The target was ZapA from Aurantimonadaceae, a bacterial cell division protein. Its binding site was a largely helical surface, with a hydrophobic patch bordered by charged side chains. The binder was a nanobody of 124 residues, and both chains are numbered sequentially here, without an antibody numbering scheme. All structures and effects on binding were computed, and none was measured.

Target sequence: MPQVVVTIDSKTYRMACGEGEETRLTALAAEVDRRIVELKESFGQIGDLRLAVMAAIMTTDELGELRRRVDELEAGAGTDARRSSEMEAARGRDAARFSQSLEEAAEALDRVSRRLVEG

Starting nanobody: DVQLVESGGGLVQPGGSLRLSCAYSGSISSIFVIDWYRQAPGKERELVAGIYRSSADGADSTNYADSVKGRFTISRDSAKNTVYLQMNSLKPEDTAVYYCNAMVFARGGFSKYWGQGTQVTVSS

In silico complex, binder last:
Amino acid sequence: MPQVVVTIDSKTYRMACGEGEETRLTALAAEVDRRIVELKESFGQIGDLRLAVMAAIMTTDELGELRRRVDELEAGAGTDARRSSEMEAARGRDAARFSQSLEEAAEALDRVSRRLVEG
Amino acid sequence: DVQLVESGGGLVQPGGSLRLSCAYSGSISSIFVIDWYRQAPGKERELVAGIYRSSADGADSTNYADSVKGRFTISRDSAKNTVYLQMNSLKPEDTAVYYCNAMVFARGGFSKYWGQGTQVTVSS
């Protein structure tokens, strides 16, 4: 079973993943880390749990905005069947990717919460 | 946007008690957390306590700086749009200007809004 070590807010996490998912999980962790670093730069050291929750809120908001834009593009798809088919394929891939990203962010937040409570 | 008005500061003897109020108004549905900060002379502003806004029938979540745990209590009266800081067992080290702060989420980001501050002086 493959494992990766990721770094988020200068803390390391050893995470199991599916075969072939190592690079993707590392990239997702890097995105979470970037958001937390930016929040710390803007707001200072306001608590690790608070920073993680804020990063999750930003990610969830962005997902909602992207879903809204996909819905708008799909509503316009009845005038060009070829373009509509291409949009549906892209939407399916994006929706699957975003759903996985949200699940992984929620799991990372749970691990951070357990570390803060247990530490 | 959000407006914050602090009140209730004053002079008190060590061991005494004081209750601060923070009345908030404006775009209050966007408030993520309301915090109390304090700044003593010559020191940086520091987080004292925070209360996360919840639904009217939800439980509030609170957090405290280690230096005030067990002595200070943050609470909320949502009917009055007011957050309170009950300060008990006051020490000279608690002397500072106390600021109310709202952290707001809007347009994909977080911002802070500050009140003007209220002076608390603990002197024997």

In the starting model, the nanobody's Phe32 in CDR1 and Met103, Phe105, Phe110 and Lys112 in CDR3 covered the patch around target Phe43, Met54 and Ile57. Its Asp35 formed a salt bridge with target Arg50, to which its Tyr52 and Asn63 made hydrogen bonds. Each variant was made from the best design so far, called the parent, and compared with it.

The first swap, F110M, replaced a CDR3 ring that lay against target Phe43, Met54, Ile57 and Met58. With this swap made, the parent was predicted to be much the better binder. The variant could not be placed on ZapA with confidence. Methionine is hydrophobic, but its slender, flexible chain probably could not fill the space of a broad ring.

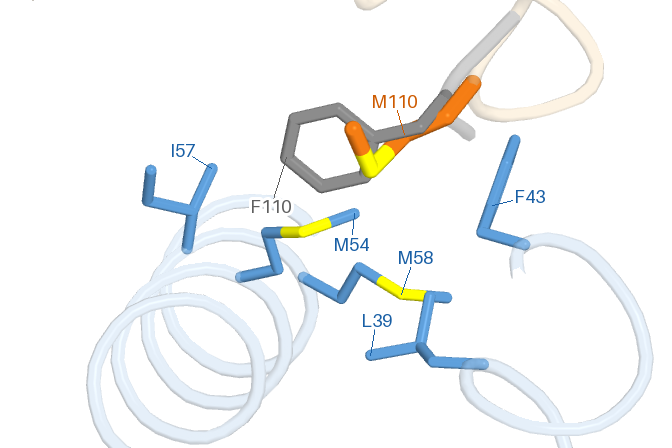
F110M is overlaid on the parent's pose near target Phe43, Met54, Ile57 and Met58, with the old side chain gray, the new one orange and target residues blue. The close-ups each come from a single predicted structure, whose polar contacts are dashed; the text counts only contacts that most of the models share.

The next variant combined F32Y and F110Y, adding a hydroxyl to each of two binder rings. Phe32 had touched target Val53, Met54 and Ile57, sharing the last two with Phe110. Under these swaps, predicted affinity fell sharply, and no reliable pose emerged. Burying a hydroxyl without a partner is costly, which may explain the loss, although the pair did not show which position was responsible.

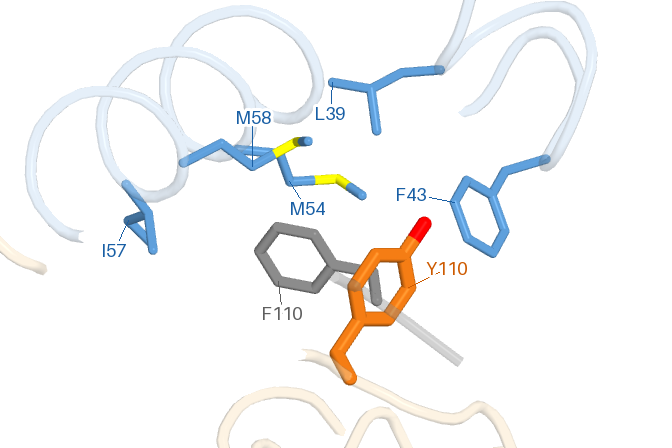
F110Y is overlaid on the parent's pose among target Leu39, Phe43, Met54, Ile57 and Met58.

D57P changed the binder's Asp57, a CDR2 residue with no lasting target contact, while K112Q changed the lysine resting on target Phe43. By the model's reckoning, this variant was a stronger binder than the parent, and it became the new parent. Pro57 stayed clear of the target, and Gln112 still lay against Phe43. Proline may have stiffened the loop, or a neutral amide may have suited the edge of the patch, but the contacts did not reveal the source of the gain.

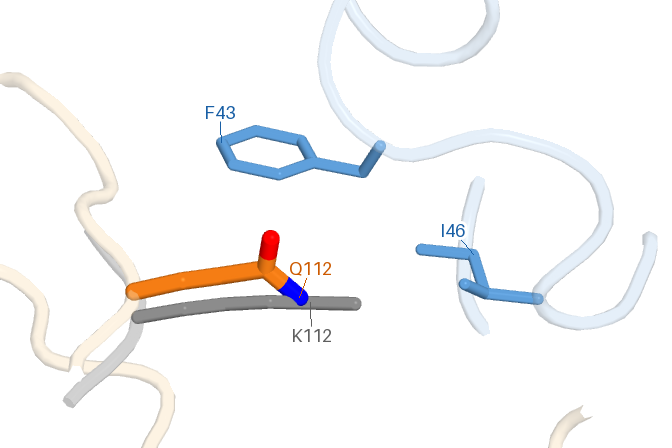
K112Q is shown beside target Phe43 and Ile46.

F32H, F105V, G108M and S111A were then made together. In the parent, Phe32 met target Met54 and Ile57, and Phe105 met target Ile57 and Asp61. Further along CDR3, Gly108 grazed target Met58 and Asp61, and Ser111 grazed target Phe43. Against ZapA, this form was predicted to perform far worse than the parent. It had no dependable pose. Making one ring polar and removing another plausibly weakened the cover over Ile57, though no single swap could be blamed.

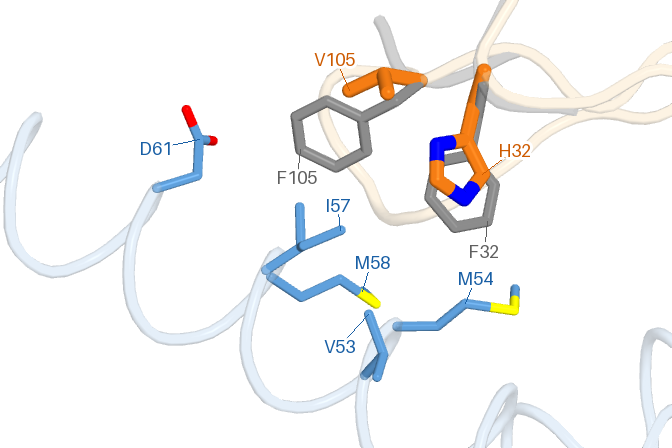
F32H and F105V are overlaid on the parent's pose near target Val53, Met54, Ile57, Met58 and Asp61.

F110Y was next tried alone, on the binder ring surrounded by target Phe43, Met54, Ile57 and Met58. This swap within CDR3 strongly disfavored predicted binding, and the model found no convincing placement. In this parent, the added hydroxyl was enough to cause the loss, perhaps because it found no partner to repay the cost of leaving water.

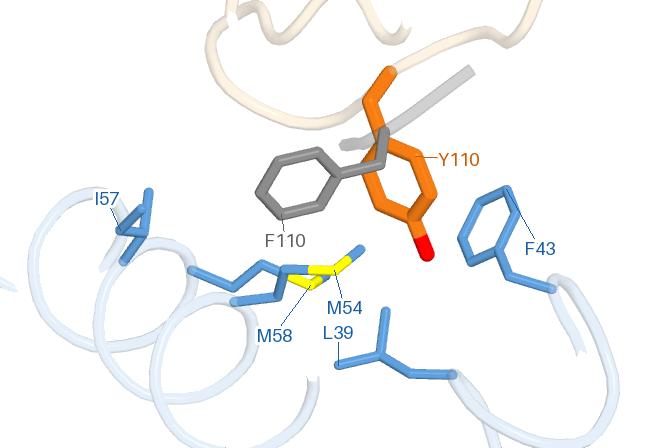
The single swap F110Y is overlaid on the parent's pose beside target Leu39, Phe43, Met54, Ile57 and Met58.

M103I altered the CDR3 methionine that contacted target Phe43 and Met54. Once it was made, the parent was outperformed in predicted binding, so the swap was carried forward. Ile103 kept the contact with Phe43 but no longer reached Met54, so added contact did not explain the gain. The branched side chain has fewer conformations than methionine and may have been easier to hold in place.

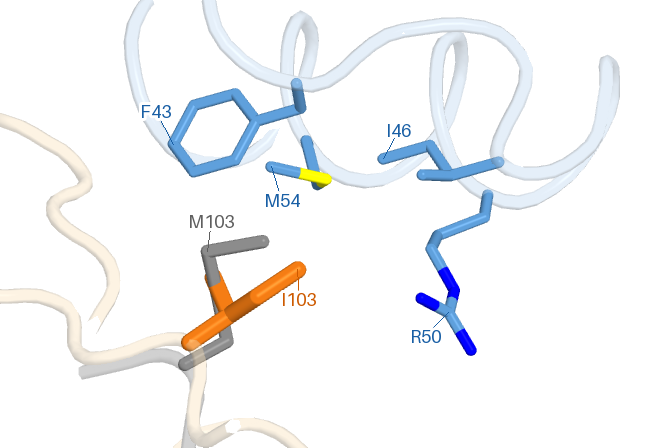
M103I is shown with target Phe43, Ile46, Arg50 and Met54.

D35G removed the CDR1 carboxylate that paired with target Arg50. Under this swap, computed affinity dropped steeply, and the complex could not be modelled with confidence. Loss of the salt bridge was the simplest explanation, although glycine might also have loosened the backbone.

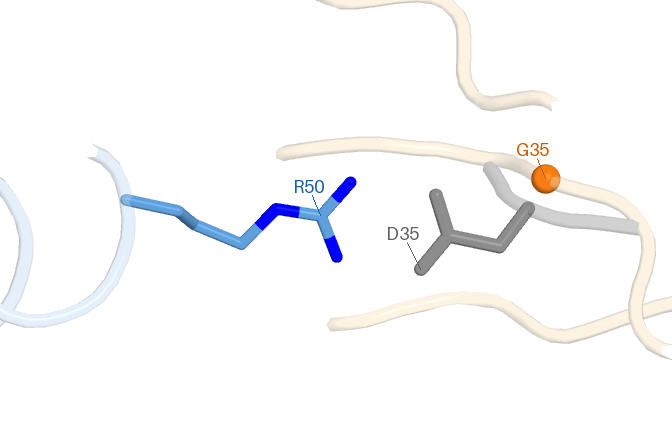
D35G is overlaid on the parent's pose next to target Arg50.

V33A shortened a CDR1 side chain that leaned on the same target arginine. The model judged this variant a weaker binder than the parent, which was retained. Ala33 only brushed Arg50. An arginine offers a hydrocarbon stem as well as a charged tip, and alanine probably gave it less nonpolar support than valine had.

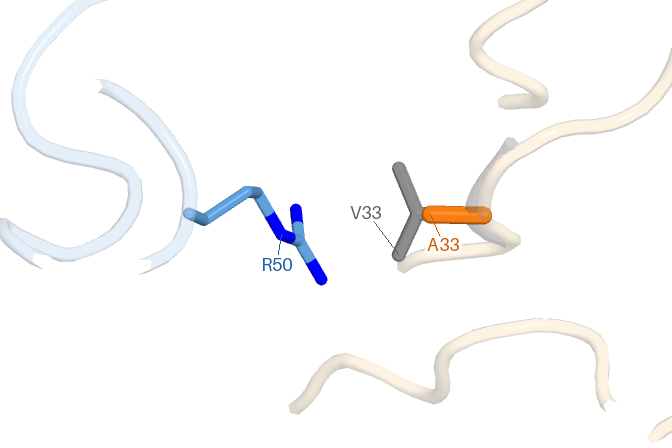
V33A is shown near target Arg50, with the parent superimposed on the variant's pose.

A106R put a long, positive side chain at a CDR3 position that had no regular contact with ZapA. Against the target, this form was predicted to perform on a par with the parent, and it was not kept. Arg106 found no steady partner, although its binder neighbor Arg107 gained a salt bridge with target Glu65. Water competes well for charges at the rim of an interface, which may be why the new pair brought no clear benefit.

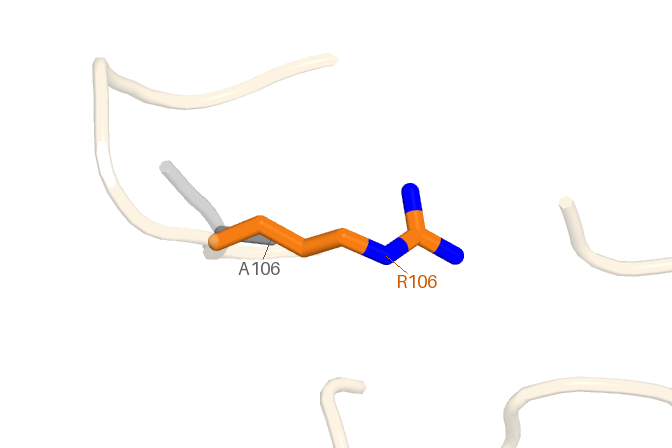
A106R is shown with the parent superimposed on the variant's pose and no target residue near enough to draw.

Another variant joined D35N, Y52F, F105I and S111H. The binder's Asp35 and its CDR2 residue Tyr52 had both engaged target Arg50, while Phe105 lay on target Ile57 and Asp61 and Ser111 skimmed target Phe43. Together, these swaps in the binding loops heavily disfavored modelled binding. No trustworthy pose remained. The arginine was deprived of both a countercharge and a hydroxyl, and a packing ring was lost as well, so several causes were possible.

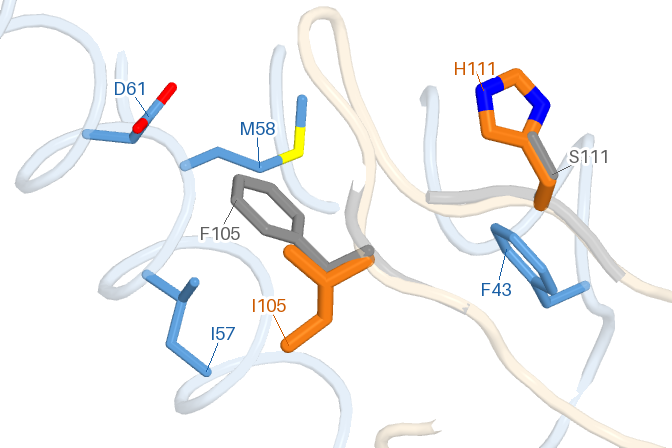
F105I and S111H are overlaid on the parent's pose near target Phe43, Ile57, Met58 and Asp61.

V33A then returned alongside Y52T, S55P and G109R. The binder's Val33 had rested on target Arg50 and its Tyr52 had hydrogen bonded to it, whereas Ser55 in CDR2 and Gly109 in CDR3 had no persistent target contacts. With all four swaps made, the parent was surpassed in predicted binding, and the variant took its place. Thr52 preserved the hydrogen bond with a much shorter side chain, Ala33 again only brushed Arg50, and Pro55 and Arg109 stayed off the target. Because V33A alone had been unfavorable, the other swaps presumably offset or removed its cost, perhaps by reshaping CDR2, but their contributions could not be separated.

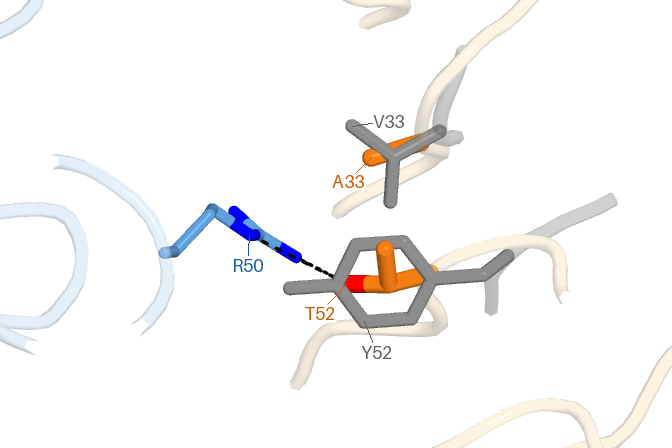
Y52T and V33A are shown around target Arg50.

In this new parent, D35G was paired with F105R, changing the binder's salt bridge partner for target Arg50 and its ring on target Ile57 and Asp61. Under the pair, expected affinity went far down, and no credible pose was found. Arg105 might in principle have paired with Asp61, but there was no sign of a rescue. Since D35G had been very damaging alone, the result said little about F105R.

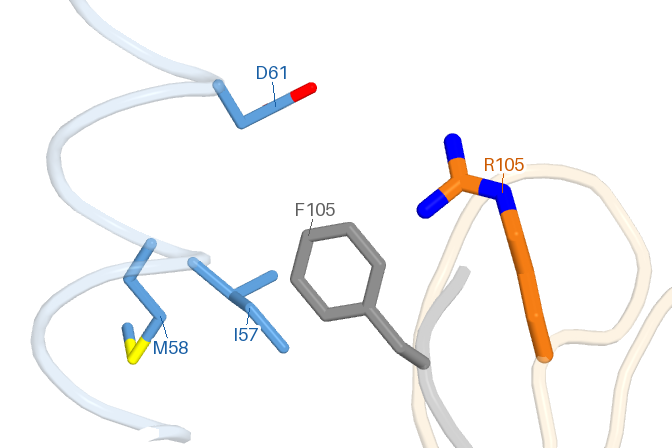
F105R is overlaid on the parent's pose beside target Ile57, Met58 and Asp61.

F32D replaced the CDR1 ring that by now spanned target Arg50, Val53, Met54 and Ile57. By the model's estimate, the variant was a far weaker binder than the parent. Asp32 made no sustained contact with the target, even with Arg50. A short, charged side chain probably could neither reach this mostly nonpolar surface nor tolerate burial against it.

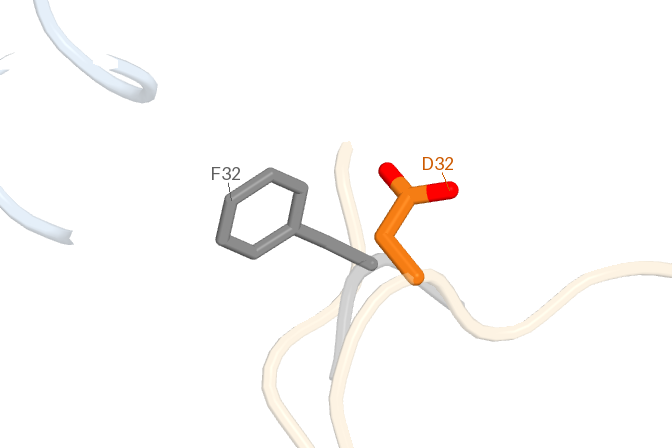
F32D is shown with the parent superimposed on the variant's pose.

D35S and G108L changed the binder aspartate facing target Arg50 and the CDR3 glycine that lightly touched target Met58 and Asp61. Against ZapA, this form fared far worse than the parent in the prediction, and its placement was uncertain. Serine can form hydrogen bonds but carries no charge, so the result was consistent with a need for the salt bridge. Leucine may also have crowded the site or strained the loop.

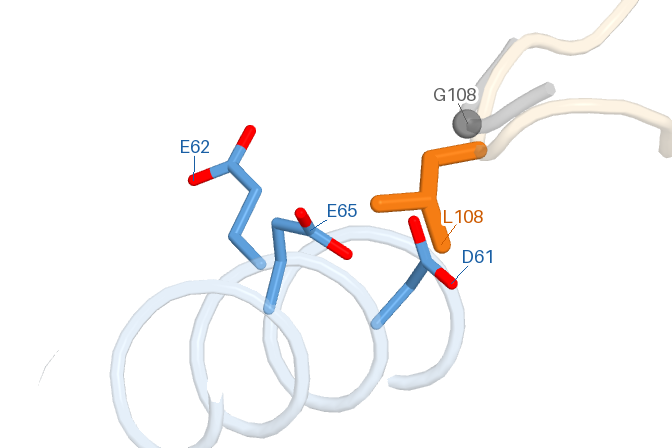
G108L is overlaid on the parent's pose near target Asp61, Glu62 and Glu65.

S111W introduced a large ring where the binder's serine had just reached target Phe43. This swap within CDR3 had an essentially neutral influence on predicted binding, and the parent stood. Trp111 made no more than glancing contact with Phe43, suggesting that most of the added bulk lay outside the interface.

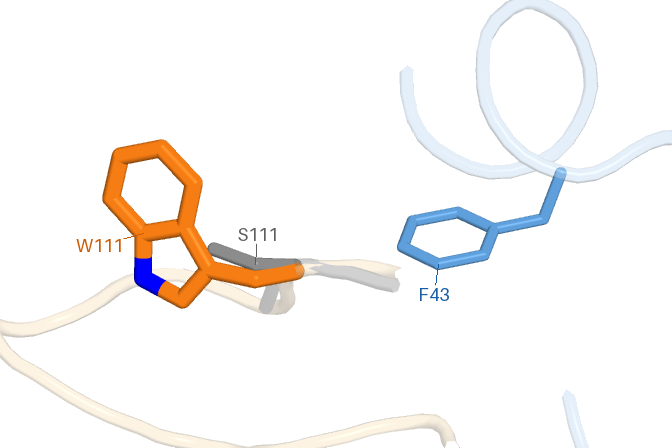
S111W is shown beside target Phe43, with the parent superimposed on the variant's pose.

F105Y and F110Y added hydroxyls to two CDR3 rings, the first lying on target Ile57 and Asp61 and the second on target Phe43, Met54, Ile57 and Met58. With both made, the parent was roughly matched in predicted binding, and it was retained. Tyr105 kept its contacts, reached target Met58 and hydrogen bonded to Asp61. Tyr110 traded target Ile57 for Leu39 and hydrogen bonded to the backbone of Met54. Both hydroxyls thus had partners, which may explain why F110Y was tolerated here after its earlier large cost. Either F105Y or the swaps inherited in the meantime could have allowed this arrangement.

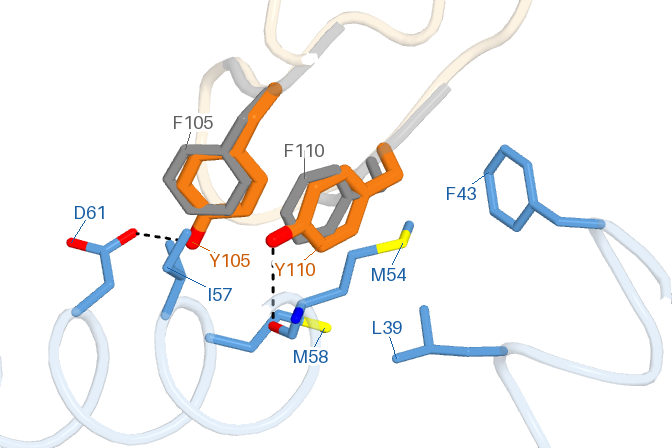
F110Y and F105Y are shown with target Leu39, Phe43, Met54, Ile57, Met58 and Asp61.

The best design overall therefore carried V33A, Y52T, S55P, D57P, M103I, G109R and K112Q. It was predicted to bind far better than the starting nanobody, although its interface was modelled with only moderate confidence.

Final nanobody: DVQLVESGGGLVQPGGSLRLSCAYSGSISSIFAIDWYRQAPGKERELVAGITRSPAPGADSTNYADSVKGRFTISRDSAKNTVYLQMNSLKPEDTAVYYCNAIVFARGRFSQYWGQGTQVTVSS

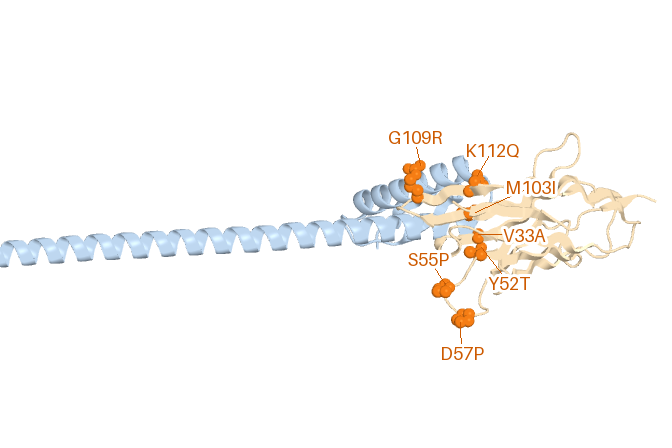
The final complex is shown with the target pale blue, the binder pale orange and the side chains that differ from the start as orange spheres.

The predictions favored a binder that covered the hydrophobic patch of ZapA with aromatic rings at positions 32, 105 and 110. Phenylalanine served at all three, and tyrosines at 105 and 110 were tolerated together when their hydroxyls found partners. For target Arg50, the preferred arrangement was a negative charge from binder Asp35 and a hydrogen bond from position 52, which either tyrosine or threonine could supply. Around this core, the binder's compact, nonpolar Ile103 and neutral Gln112 lay against target Phe43. In the final model, Gln112 also hydrogen bonded to the backbone of target Ser42, and the binder's framework Leu47 touched target Ile46.

The predictions argued against removing the charge at binder position 35, placing an acid at 32, or exchanging the central rings for nonaromatic side chains, while extra charge at 106 or bulk at 111 offered no clear gain. They favored keeping the three rings and the salt bridge intact and adjusting the residues around them.